# A nanobody against a bacterial sulfurtransferase

The target is a bacterial sulfurtransferase, possibly a single domain of it, and the binder is a nanobody of 114 residues.

Target sequence: MSFSYNGRVFLTDSEGFLLNKDEWSENLMLFMAQNLGLTLTEQHKIVIYEVRAYYKEYATTPAMRVLITTLKKKGHTDLASSVTLARLFPDGAAKTAAKLAGLPKPVKCI

Starting nanobody: QVQLVESGGGLVQAEGSLRLSCLVSGDISYTYILGWYRQAPGKQREFVARINVFGTTFYADSVRGRFTISKDNSKKTLYLQMGSLQPEDTAVYYCRLLSYGDYWGQGTQVTVSS

Computed backbone of the complex, before any changes:
């Protein structure tokens, strides 16, 4: 699948995840968020940027429990709960943050 | 291309004080996370303090009431005033800037002797 932004074509999987993570930019993030009906606040951006930092370190996208643990460890205790993350990302925080971060879909833990 | 340079570390006796500085060489106008982390020998790096774009501060429980984070936007400098230092505060202290990229300084050693 694909979408267009600023005269460029961006390839995605069937769920809208970017196929080439190196094409990500903050402006592309904002465009993708607008298409999801999300207005990104400072709190949204903190979550998305910490997901990008996690991927840089571990080469994997954090699932929900790992995301909460990571936010606690990085000093974001105000964000590190399923209630707060559901308010910020109503359609699923781990999945939506990964999509907006230009990263692969998180693999659920069993 | 953001560079962070920490300074002000050293050897200090218990109950003493130190002030750490972090000079940021790039634009910080859109920085959402600017803070201090530390790593003691054989331990994972841990959060110490952060400050947001509005000047709101956040502290780890272990340093609350003893450490004060502040910044000077005109000097592009982040500070950590450390008071009532204990041997458990011995670590390498790192400045972090997280925005569209994740940037860390080289670290400055703080050693608290008893």
């Amino acid at each position: 699948m694909s979408f267009s932004y600023n005269g460029r074509v961006f390839l995605t999987d069937s769920e809208g995840f970017l196929l080439n993570k190196d094409e990500w930019s903050e402006n592309l993030m904002l465009f993708m968020a607008q298409n999801l009906g999300l207005t990104l606040t400072e709190q949204h951006k903190i979550v998305i940027y910490e997901v990008r930092a996690y991927y840089k370190e571990y080469a994997t996208t954090p699932a929900m429990r790992v995301l909460i643990t990571t936010l606690k460890k990085k000093g974001h205790t105000d964000l590190a709960s399923s209630v707060t993350l559901a308010r910020l990302f109503p359609d699923g925080a781990a999945k939506t943050a990964a999509k907006l971060a230009g990263l692969p879909k998180p693999v659920k833990c069993i | 291309q953001v560079q962070l340079v920490e300074s002000g570390g050293g050897l200090v006796q218990a109950e003493g004080s130190l002030r750490l500085s972090c000079l940021v060489s790039g634009d910080i106008s859109y920085t959402y996370i600017l803070g201090w982390y530390r790593q003691a020998p054989g331990k994972q790096r841990e959060f110490v303090a952060r400050i947001n774009v509005f000047g709101t501060t956040f502290y780890a429980d272990s340093v609350r009431g003893r450490f004060t984070i502040s910044k000077d936007n005109s000097k592009k400098t982040l500070y950590l005033q450390m008071g009532s230092l204990q041997p458990e505060d011995t670590a390498v202290y790192y400045c972090r800037l997280l925005s569209y990229g994740d940037y860390w300084g080289q670290g400055t050693q703080v050693t608290v002797s008893s």

The site is mostly helical. It includes the target's acidic Glu26, Glu42, Glu50 and Asp78, its basic Lys45, Arg52, Lys56, Lys73 and Lys74, and the nonpolar or aromatic Ile46, Tyr49 and Ala53. Loops contribute Trp24, Gly75 and His76. Residues are numbered sequentially along each chain, not by an antibody scheme.

All structures and binding outcomes here are computed, and none has been measured. Each step makes one change to the template, the best design so far, and is compared with it.

## The CDR2 and CDR3 loops

Problem: What happens when the binder's arginine 50, in CDR2, is changed to asparagine?

Solution: The variant is predicted to bind far more weakly. Arg50 forms a salt bridge with the target's Asp78, rests against His76, and hydrogen bonds to His76 and the Gly75 backbone. With asparagine, no reliable complex emerges, probably because a shorter, neutral side chain cannot supply that network.

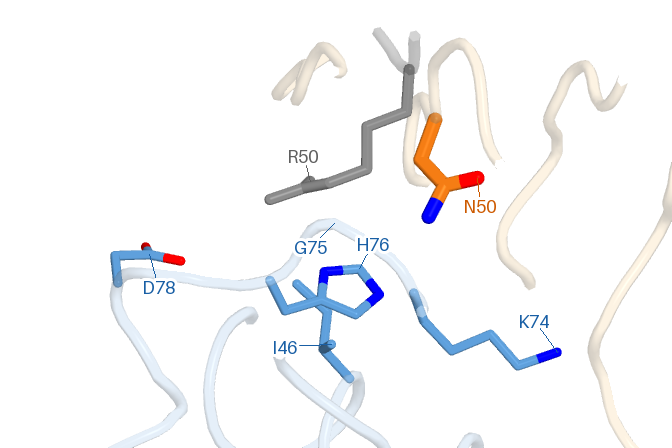
Arginine 50 to asparagine near the target's Gly75, His76 and Asp78, with the old side chain gray, the new one orange and target residues blue. These views use one predicted model apiece and draw its polar contacts as dashes; the text goes by what most predictions agree on, which may be fewer bonds.

Problem: How does changing leucine 98 to glutamate, in CDR3, affect the design?

Solution: It comes out far behind in the prediction. Leu98 lies against the target's Tyr49 and Glu50, whereas the variant finds no convincing placement. Glutamate likely both spoils the nonpolar contact and repels Glu50.

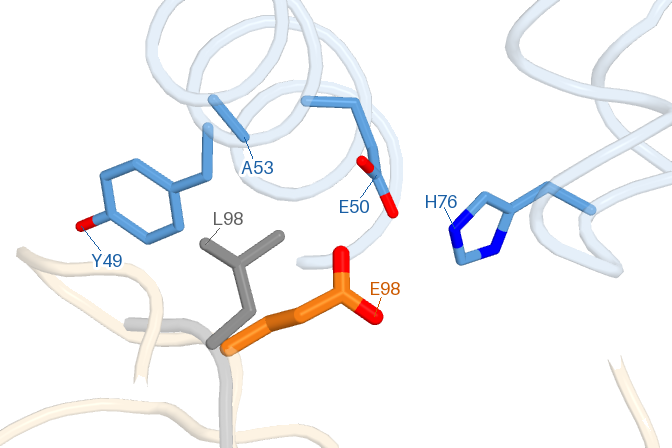
Leucine 98 to glutamate, laid onto the template's pose, near the target's Tyr49 and Glu50.

Problem: What follows from changing aspartate 102 to methionine, also in CDR3?

Solution: The result is inferior by the score. Both side chains contact the target's Ala53. In CDR1, however, Tyr32 loses its hydrogen bond to the target's Lys45 and its packing against Lys45 and Tyr49, while Thr31 picks up contact with Lys45. That rearrangement, or the missing negative charge, may account for the decline.

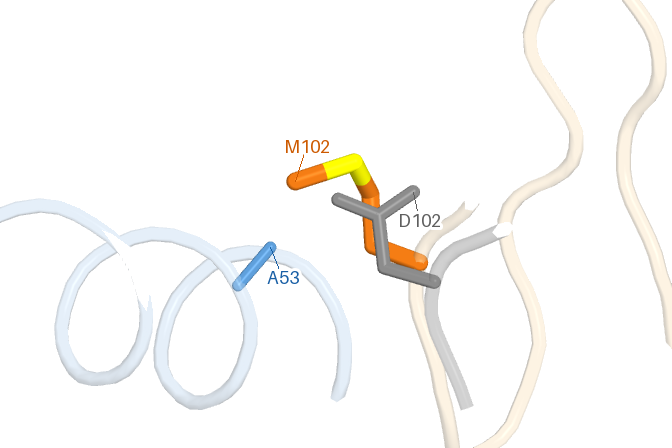
Aspartate 102 to methionine beside the target's Ala53.

Problem: What does changing phenylalanine 54 to lysine do in CDR2?

Solution: The variant is predicted to bind more tightly and becomes the template. Phe54 only grazes the target's Glu42, and lysine makes no lasting contact, so direct contacts do not explain the gain. A positive charge in the neighborhood of Glu42 may help from a distance.

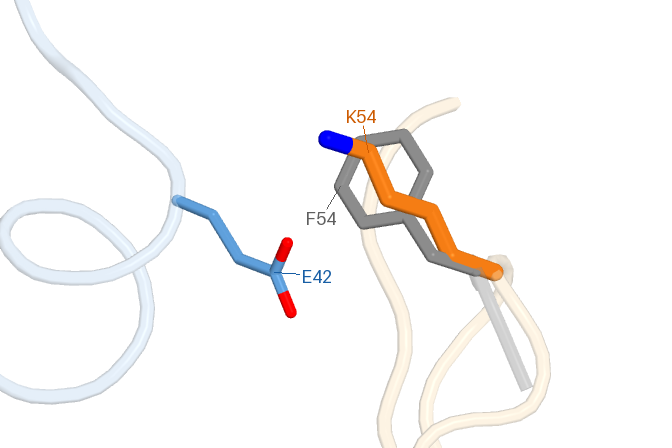
Phenylalanine 54 to lysine near the target's Glu42.

Problem: Where does changing arginine 96 to serine, in CDR3, leave the design?

Solution: It falls far behind in the prediction. Arg96 forms a salt bridge with the target's Glu50, although it also sits near the like-charged Lys74. The serine variant cannot be placed with confidence, suggesting that the bridge is worth more than the repulsion costs.

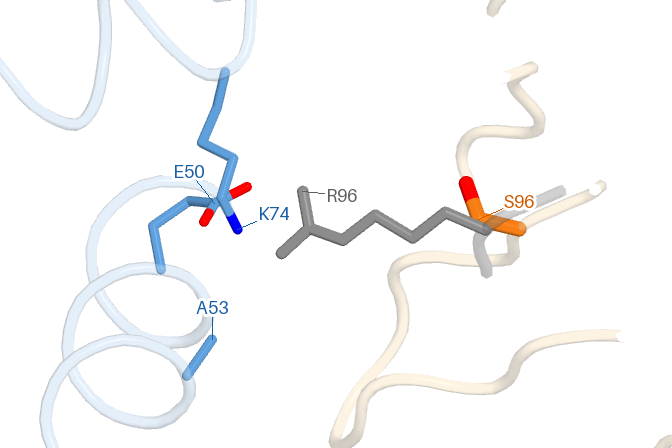
Arginine 96 to serine near the target's Glu50 and Lys74.

## CDR3 and the surrounding loop positions

Problem: What comes of changing serine 99 to phenylalanine in CDR3?

Solution: Predicted binding is much weaker. Both residues merely brush the target's Tyr49, so the contacts leave the loss unexplained. The bulky ring may disturb the loop next to Leu98.

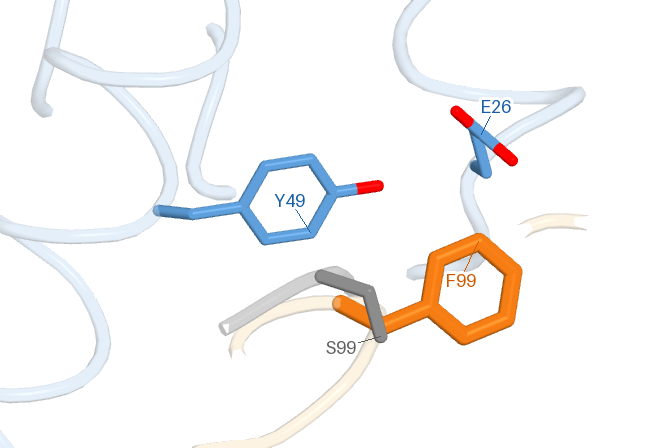
Serine 99 to phenylalanine near the target's Glu26 and Tyr49.

Problem: How does the design respond when serine 29, in CDR1, is changed to aspartate?

Solution: It comes out about level in the prediction, and the template stays. Neither side chain keeps a contact with the target. The binder's neighboring Tyr30 comes to rest against the target's Glu26, with no evident benefit.

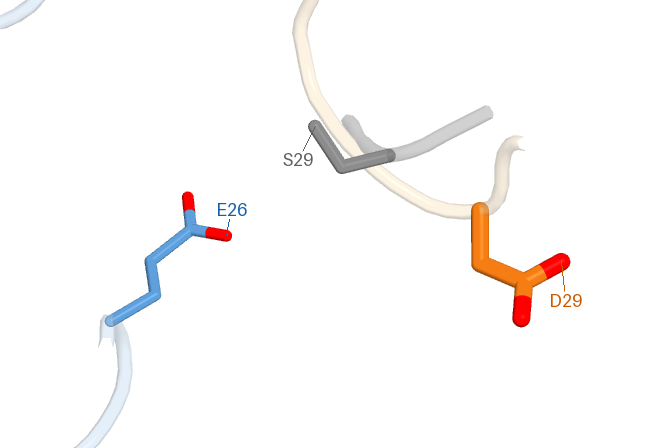
Serine 29 to aspartate near the target's Glu26.

Problem: What if arginine 96, in CDR3, is changed to leucine?

Solution: This variant is far inferior by the score. The salt bridge to the target's Glu50 is no longer possible, and no dependable binding mode appears. Leucine has more bulk than serine yet also fails, which points to a need for arginine's charge and reach.

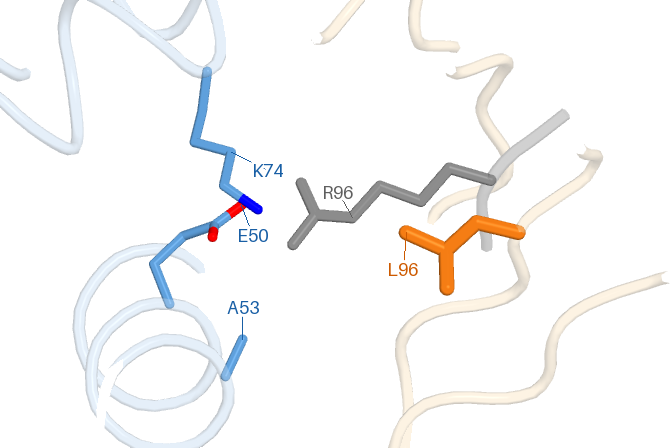
Arginine 96 to leucine near the target's Glu50 and Lys74.

Problem: What is the effect of changing threonine 56 to valine in CDR2?

Solution: Predicted binding is essentially unchanged, so threonine stays. Valine swaps a hydroxyl for a methyl group while keeping a similar shape, and neither residue stays in touch with the target.

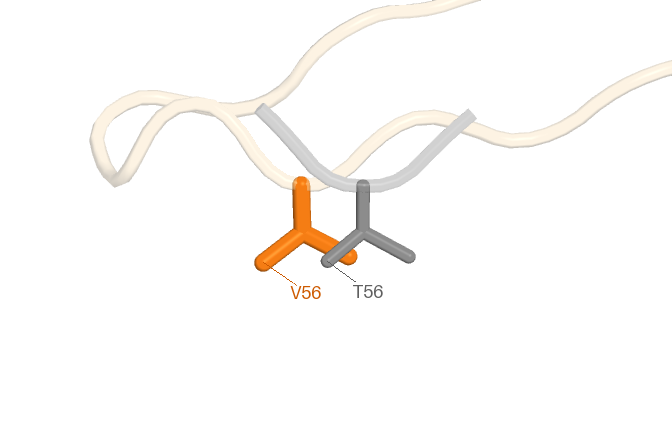
Threonine 56 to valine, with no target residue close enough to be drawn.

Problem: How does changing isoleucine 33 to aspartate, in CDR1, turn out?

Solution: The design is predicted to bind more weakly. In the template, Ile33 sits against the target's Ile46, while aspartate only skims His76. The binder's Tyr30 gains packing and a hydrogen bond with the target's Glu42, and its Arg50 settles against Gly75, but these do not compensate. A carboxylate probably suits this spot poorly, close to nonpolar Ile46 and acidic Glu42.

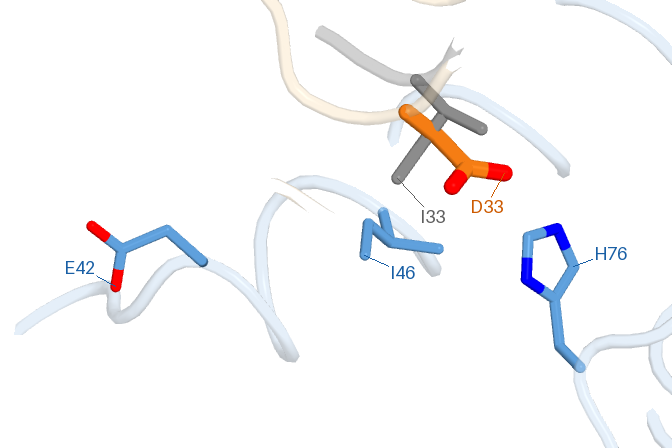
Isoleucine 33 to aspartate near the target's Glu42, Ile46 and His76.

Problem: What happens when aspartate 102, in CDR3, is changed to isoleucine?

Solution: It comes out behind in the prediction. Isoleucine keeps the contact with the target's Ala53, adds one with Arg52, and hydrogen bonds through its backbone to Lys56. The binder's Arg96 also presses against the target's Lys74. Extra contacts thus need not help. Since methionine loses too, aspartate's charge may be useful near the target's Arg52 and Lys56, even without a salt bridge.

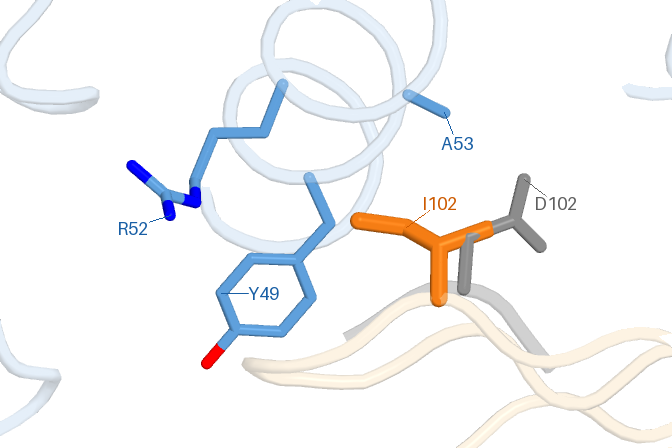
Aspartate 102 to isoleucine near the target's Tyr49, Arg52 and Ala53.

Problem: What does changing arginine 96 to aspartate do in CDR3?

Solution: Binding is predicted to be far weaker, and the complex has no trustworthy arrangement. Reversing the charge could favor the target's Lys74, but it would set an acid opposite Glu50. Serine, leucine and aspartate all give up the Glu50 salt bridge, the likeliest common cause of their losses.

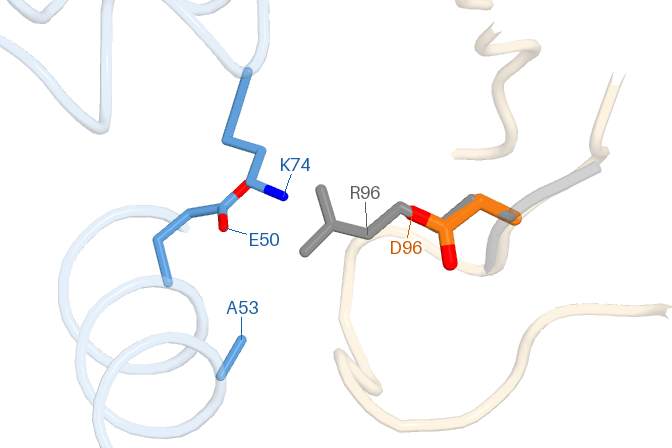
Arginine 96 to aspartate, laid onto the template's pose, near the target's Glu50 and Lys74.

## CDR1 and CDR2, from the target's Glu42 to Asp78

Problem: How does the design fare when isoleucine 33, in CDR1, is changed to methionine?

Solution: It is superior by the score and becomes the template. Like aspartate, methionine leaves the target's Ile46, lightly touches His76 and lets the binder's Arg50 meet Gly75, so those shifts alone cannot explain the gain. Here, though, the binder's Phe58 also comes against the target's Asp78. A flexible, uncharged side chain may allow CDR2 to seat better.

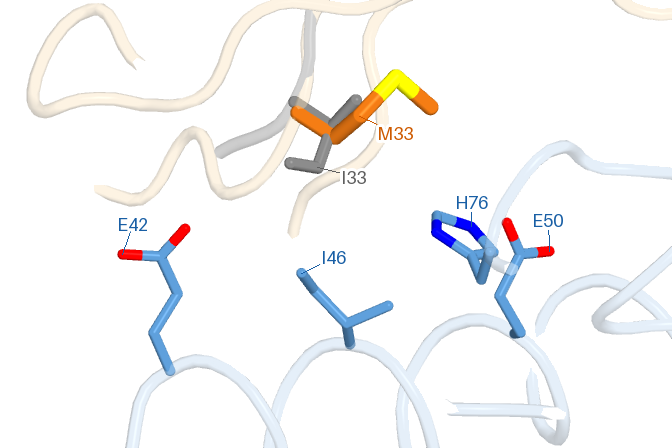
Isoleucine 33 to methionine near the target's Ile46, Glu50 and His76.

Problem: What results from changing phenylalanine 58 to histidine in CDR2?

Solution: The prediction puts it behind the template. Phe58 lies against the target's Asp78, which histidine hardly reaches. The smaller, more polar ring seems to cover this surface less well.

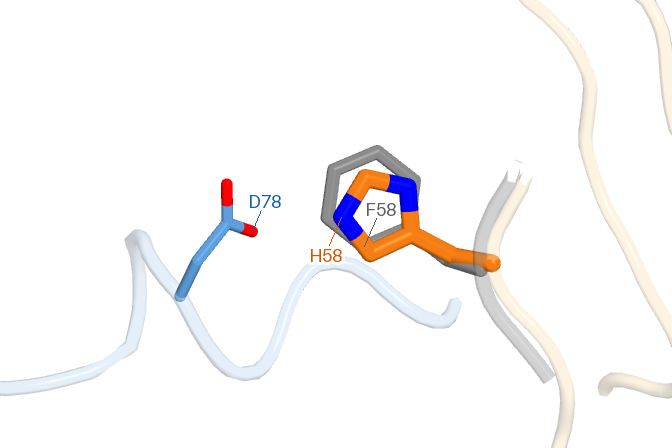
Phenylalanine 58 to histidine beside the target's Asp78.

Problem: What if asparagine 52, in CDR2, is changed to leucine?

Solution: The variant is far inferior by the score. Asn52 both contacts and hydrogen bonds to the target's Glu42. Leucine keeps the contact but cannot donate that bond, probably leaving the carboxylate covered and without a partner.

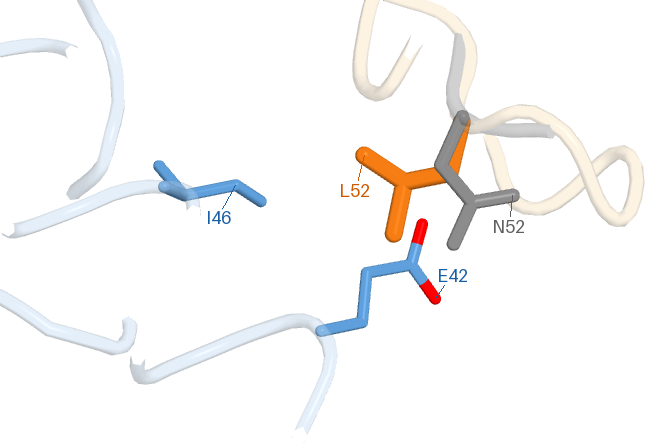
Asparagine 52 to leucine near the target's Glu42 and Ile46.

Problem: And what if the same asparagine 52 is changed to glycine?

Solution: The two designs are roughly tied in the prediction, and asparagine is kept. Glycine scarcely meets the target's Glu42, but the backbone of the binder's Val53 now hydrogen bonds to it. Together with leucine, this suggests that Glu42 needs a donor, which either a side chain or the backbone can provide.

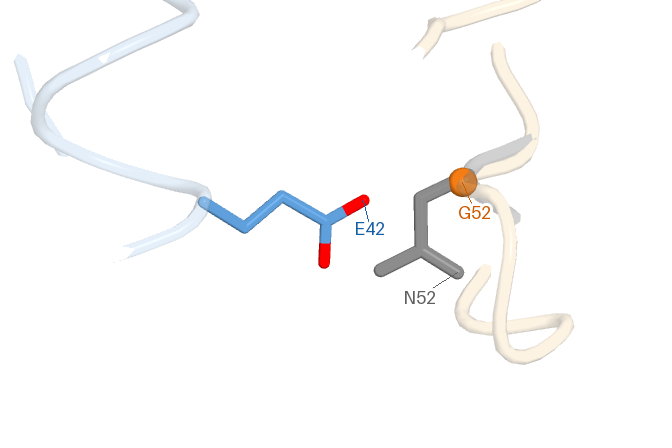
Asparagine 52 to glycine beside the target's Glu42.

Problem: How does changing phenylalanine 58 to valine, in CDR2, compare with the template?

Solution: It is predicted to bind more weakly. The contact with the target's Asp78 disappears, leaving only a glancing one with Gly75. Nonpolar valine and aromatic histidine both fall short, so phenylalanine's size and reach probably matter.

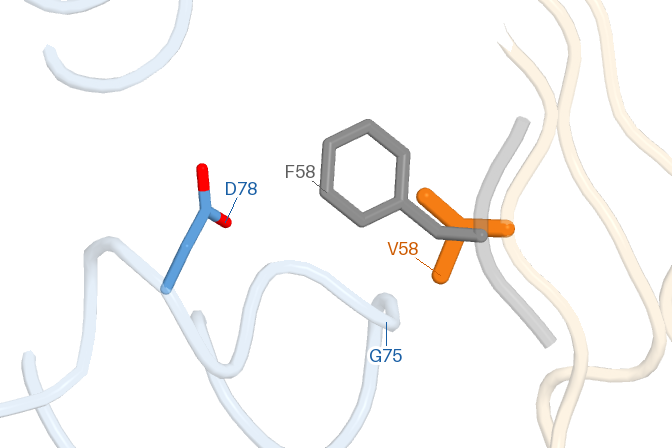
Phenylalanine 58 to valine near the target's Gly75 and Asp78.

## CDR3 around the target's Tyr49

Problem: What follows from changing leucine 98 to glycine?

Solution: The design comes out far behind in the prediction. Leucine's packing against the target's Tyr49 and Glu50 vanishes, and glycine holds no contact in its place. Since this large loss comes without any added charge, the nonpolar bulk itself appears important.

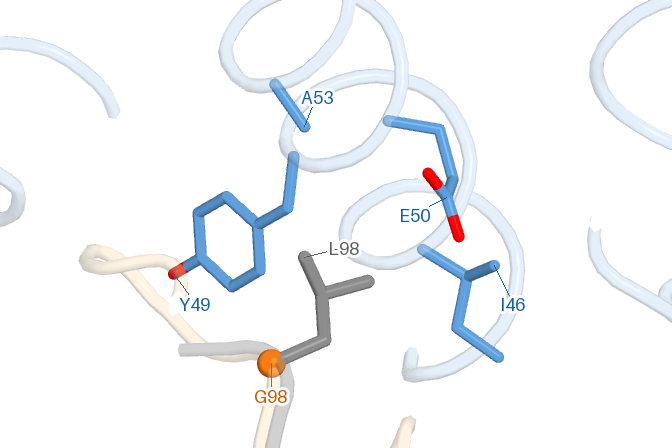
Leucine 98 to glycine near the target's Ile46, Tyr49, Glu50 and Ala53.

Problem: What does changing tyrosine 100 to threonine do?

Solution: The variant is predicted to bind more tightly and becomes the template. Threonine keeps tyrosine's contacts with the target's Trp24 and Tyr49 and adds Glu26. The binder's Thr31 gains contact with the target's Tyr49, and the backbone of its Asp102 hydrogen bonds to Lys56. Meanwhile, the binder's Tyr32 gives up a hydrogen bond to the target's Glu26 and its packing against Lys45 and Tyr49. The smaller residue may let CDR3 sit closer, though no single contact can be credited.

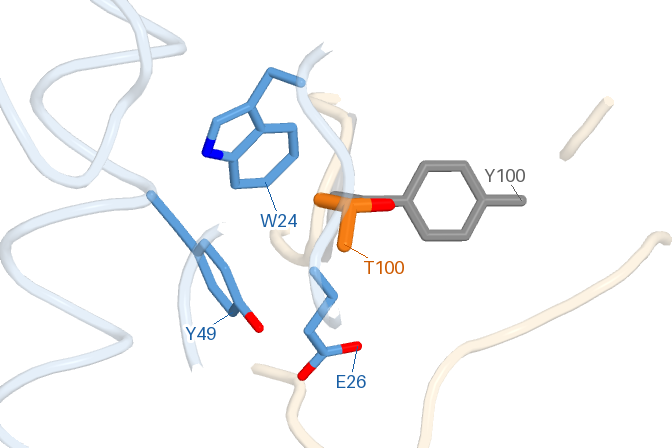
Tyrosine 100 to threonine near the target's Trp24, Glu26 and Tyr49.

## What this target wants from a binder

The best design carries three changes: phenylalanine 54 to lysine, isoleucine 33 to methionine and tyrosine 100 to threonine. It is far ahead of the starting nanobody in the prediction, and its interface is modelled with confidence.

Final nanobody: QVQLVESGGGLVQAEGSLRLSCLVSGDISYTYMLGWYRQAPGKQREFVARINVKGTTFYADSVRGRFTISKDNSKKTLYLQMGSLQPEDTAVYYCRLLSTGDYWGQGTQVTVSS

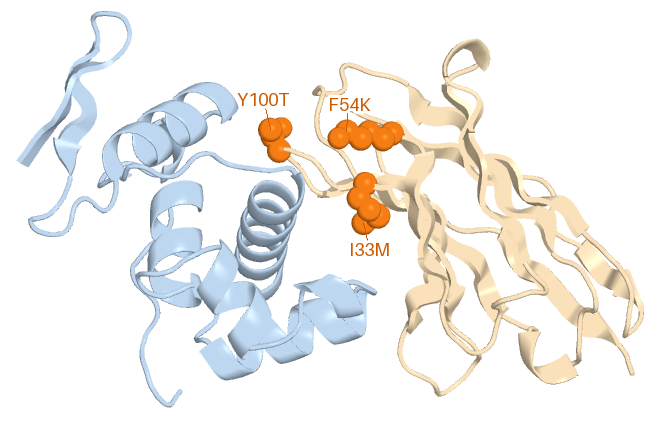
The whole final complex, with the target pale blue, the binder pale orange and the side chains that differ from the start as orange spheres.

The predictions favor a binder anchored by long, positive side chains: Arg50 facing the target's Asp78 and Gly75, and Arg96 facing its Glu50. They also favor nonpolar bulk at binder position 98 against the target's Tyr49, a large aromatic ring at 58 against Asp78, and a hydrogen bond donor at or beside 52 for Glu42.

Around this core, they prefer flexible methionine at 33, lysine at 54, compact threonine at 100 and aspartate at 102. Positions 29 and 56 tolerate the changes tried. The binder's Thr31 contacts the target's Lys45 and Tyr49, and its framework Tyr37 and Phe47 contact Lys74, but these positions are untested.

The predictions argue against replacing either arginine with a short or uncharged residue, placing an acid at 33, 96 or 98, and shrinking 58 or 98. They likewise disfavor leucine at 52, a bulky ring at 99, and nonpolar replacements for the charge at 102.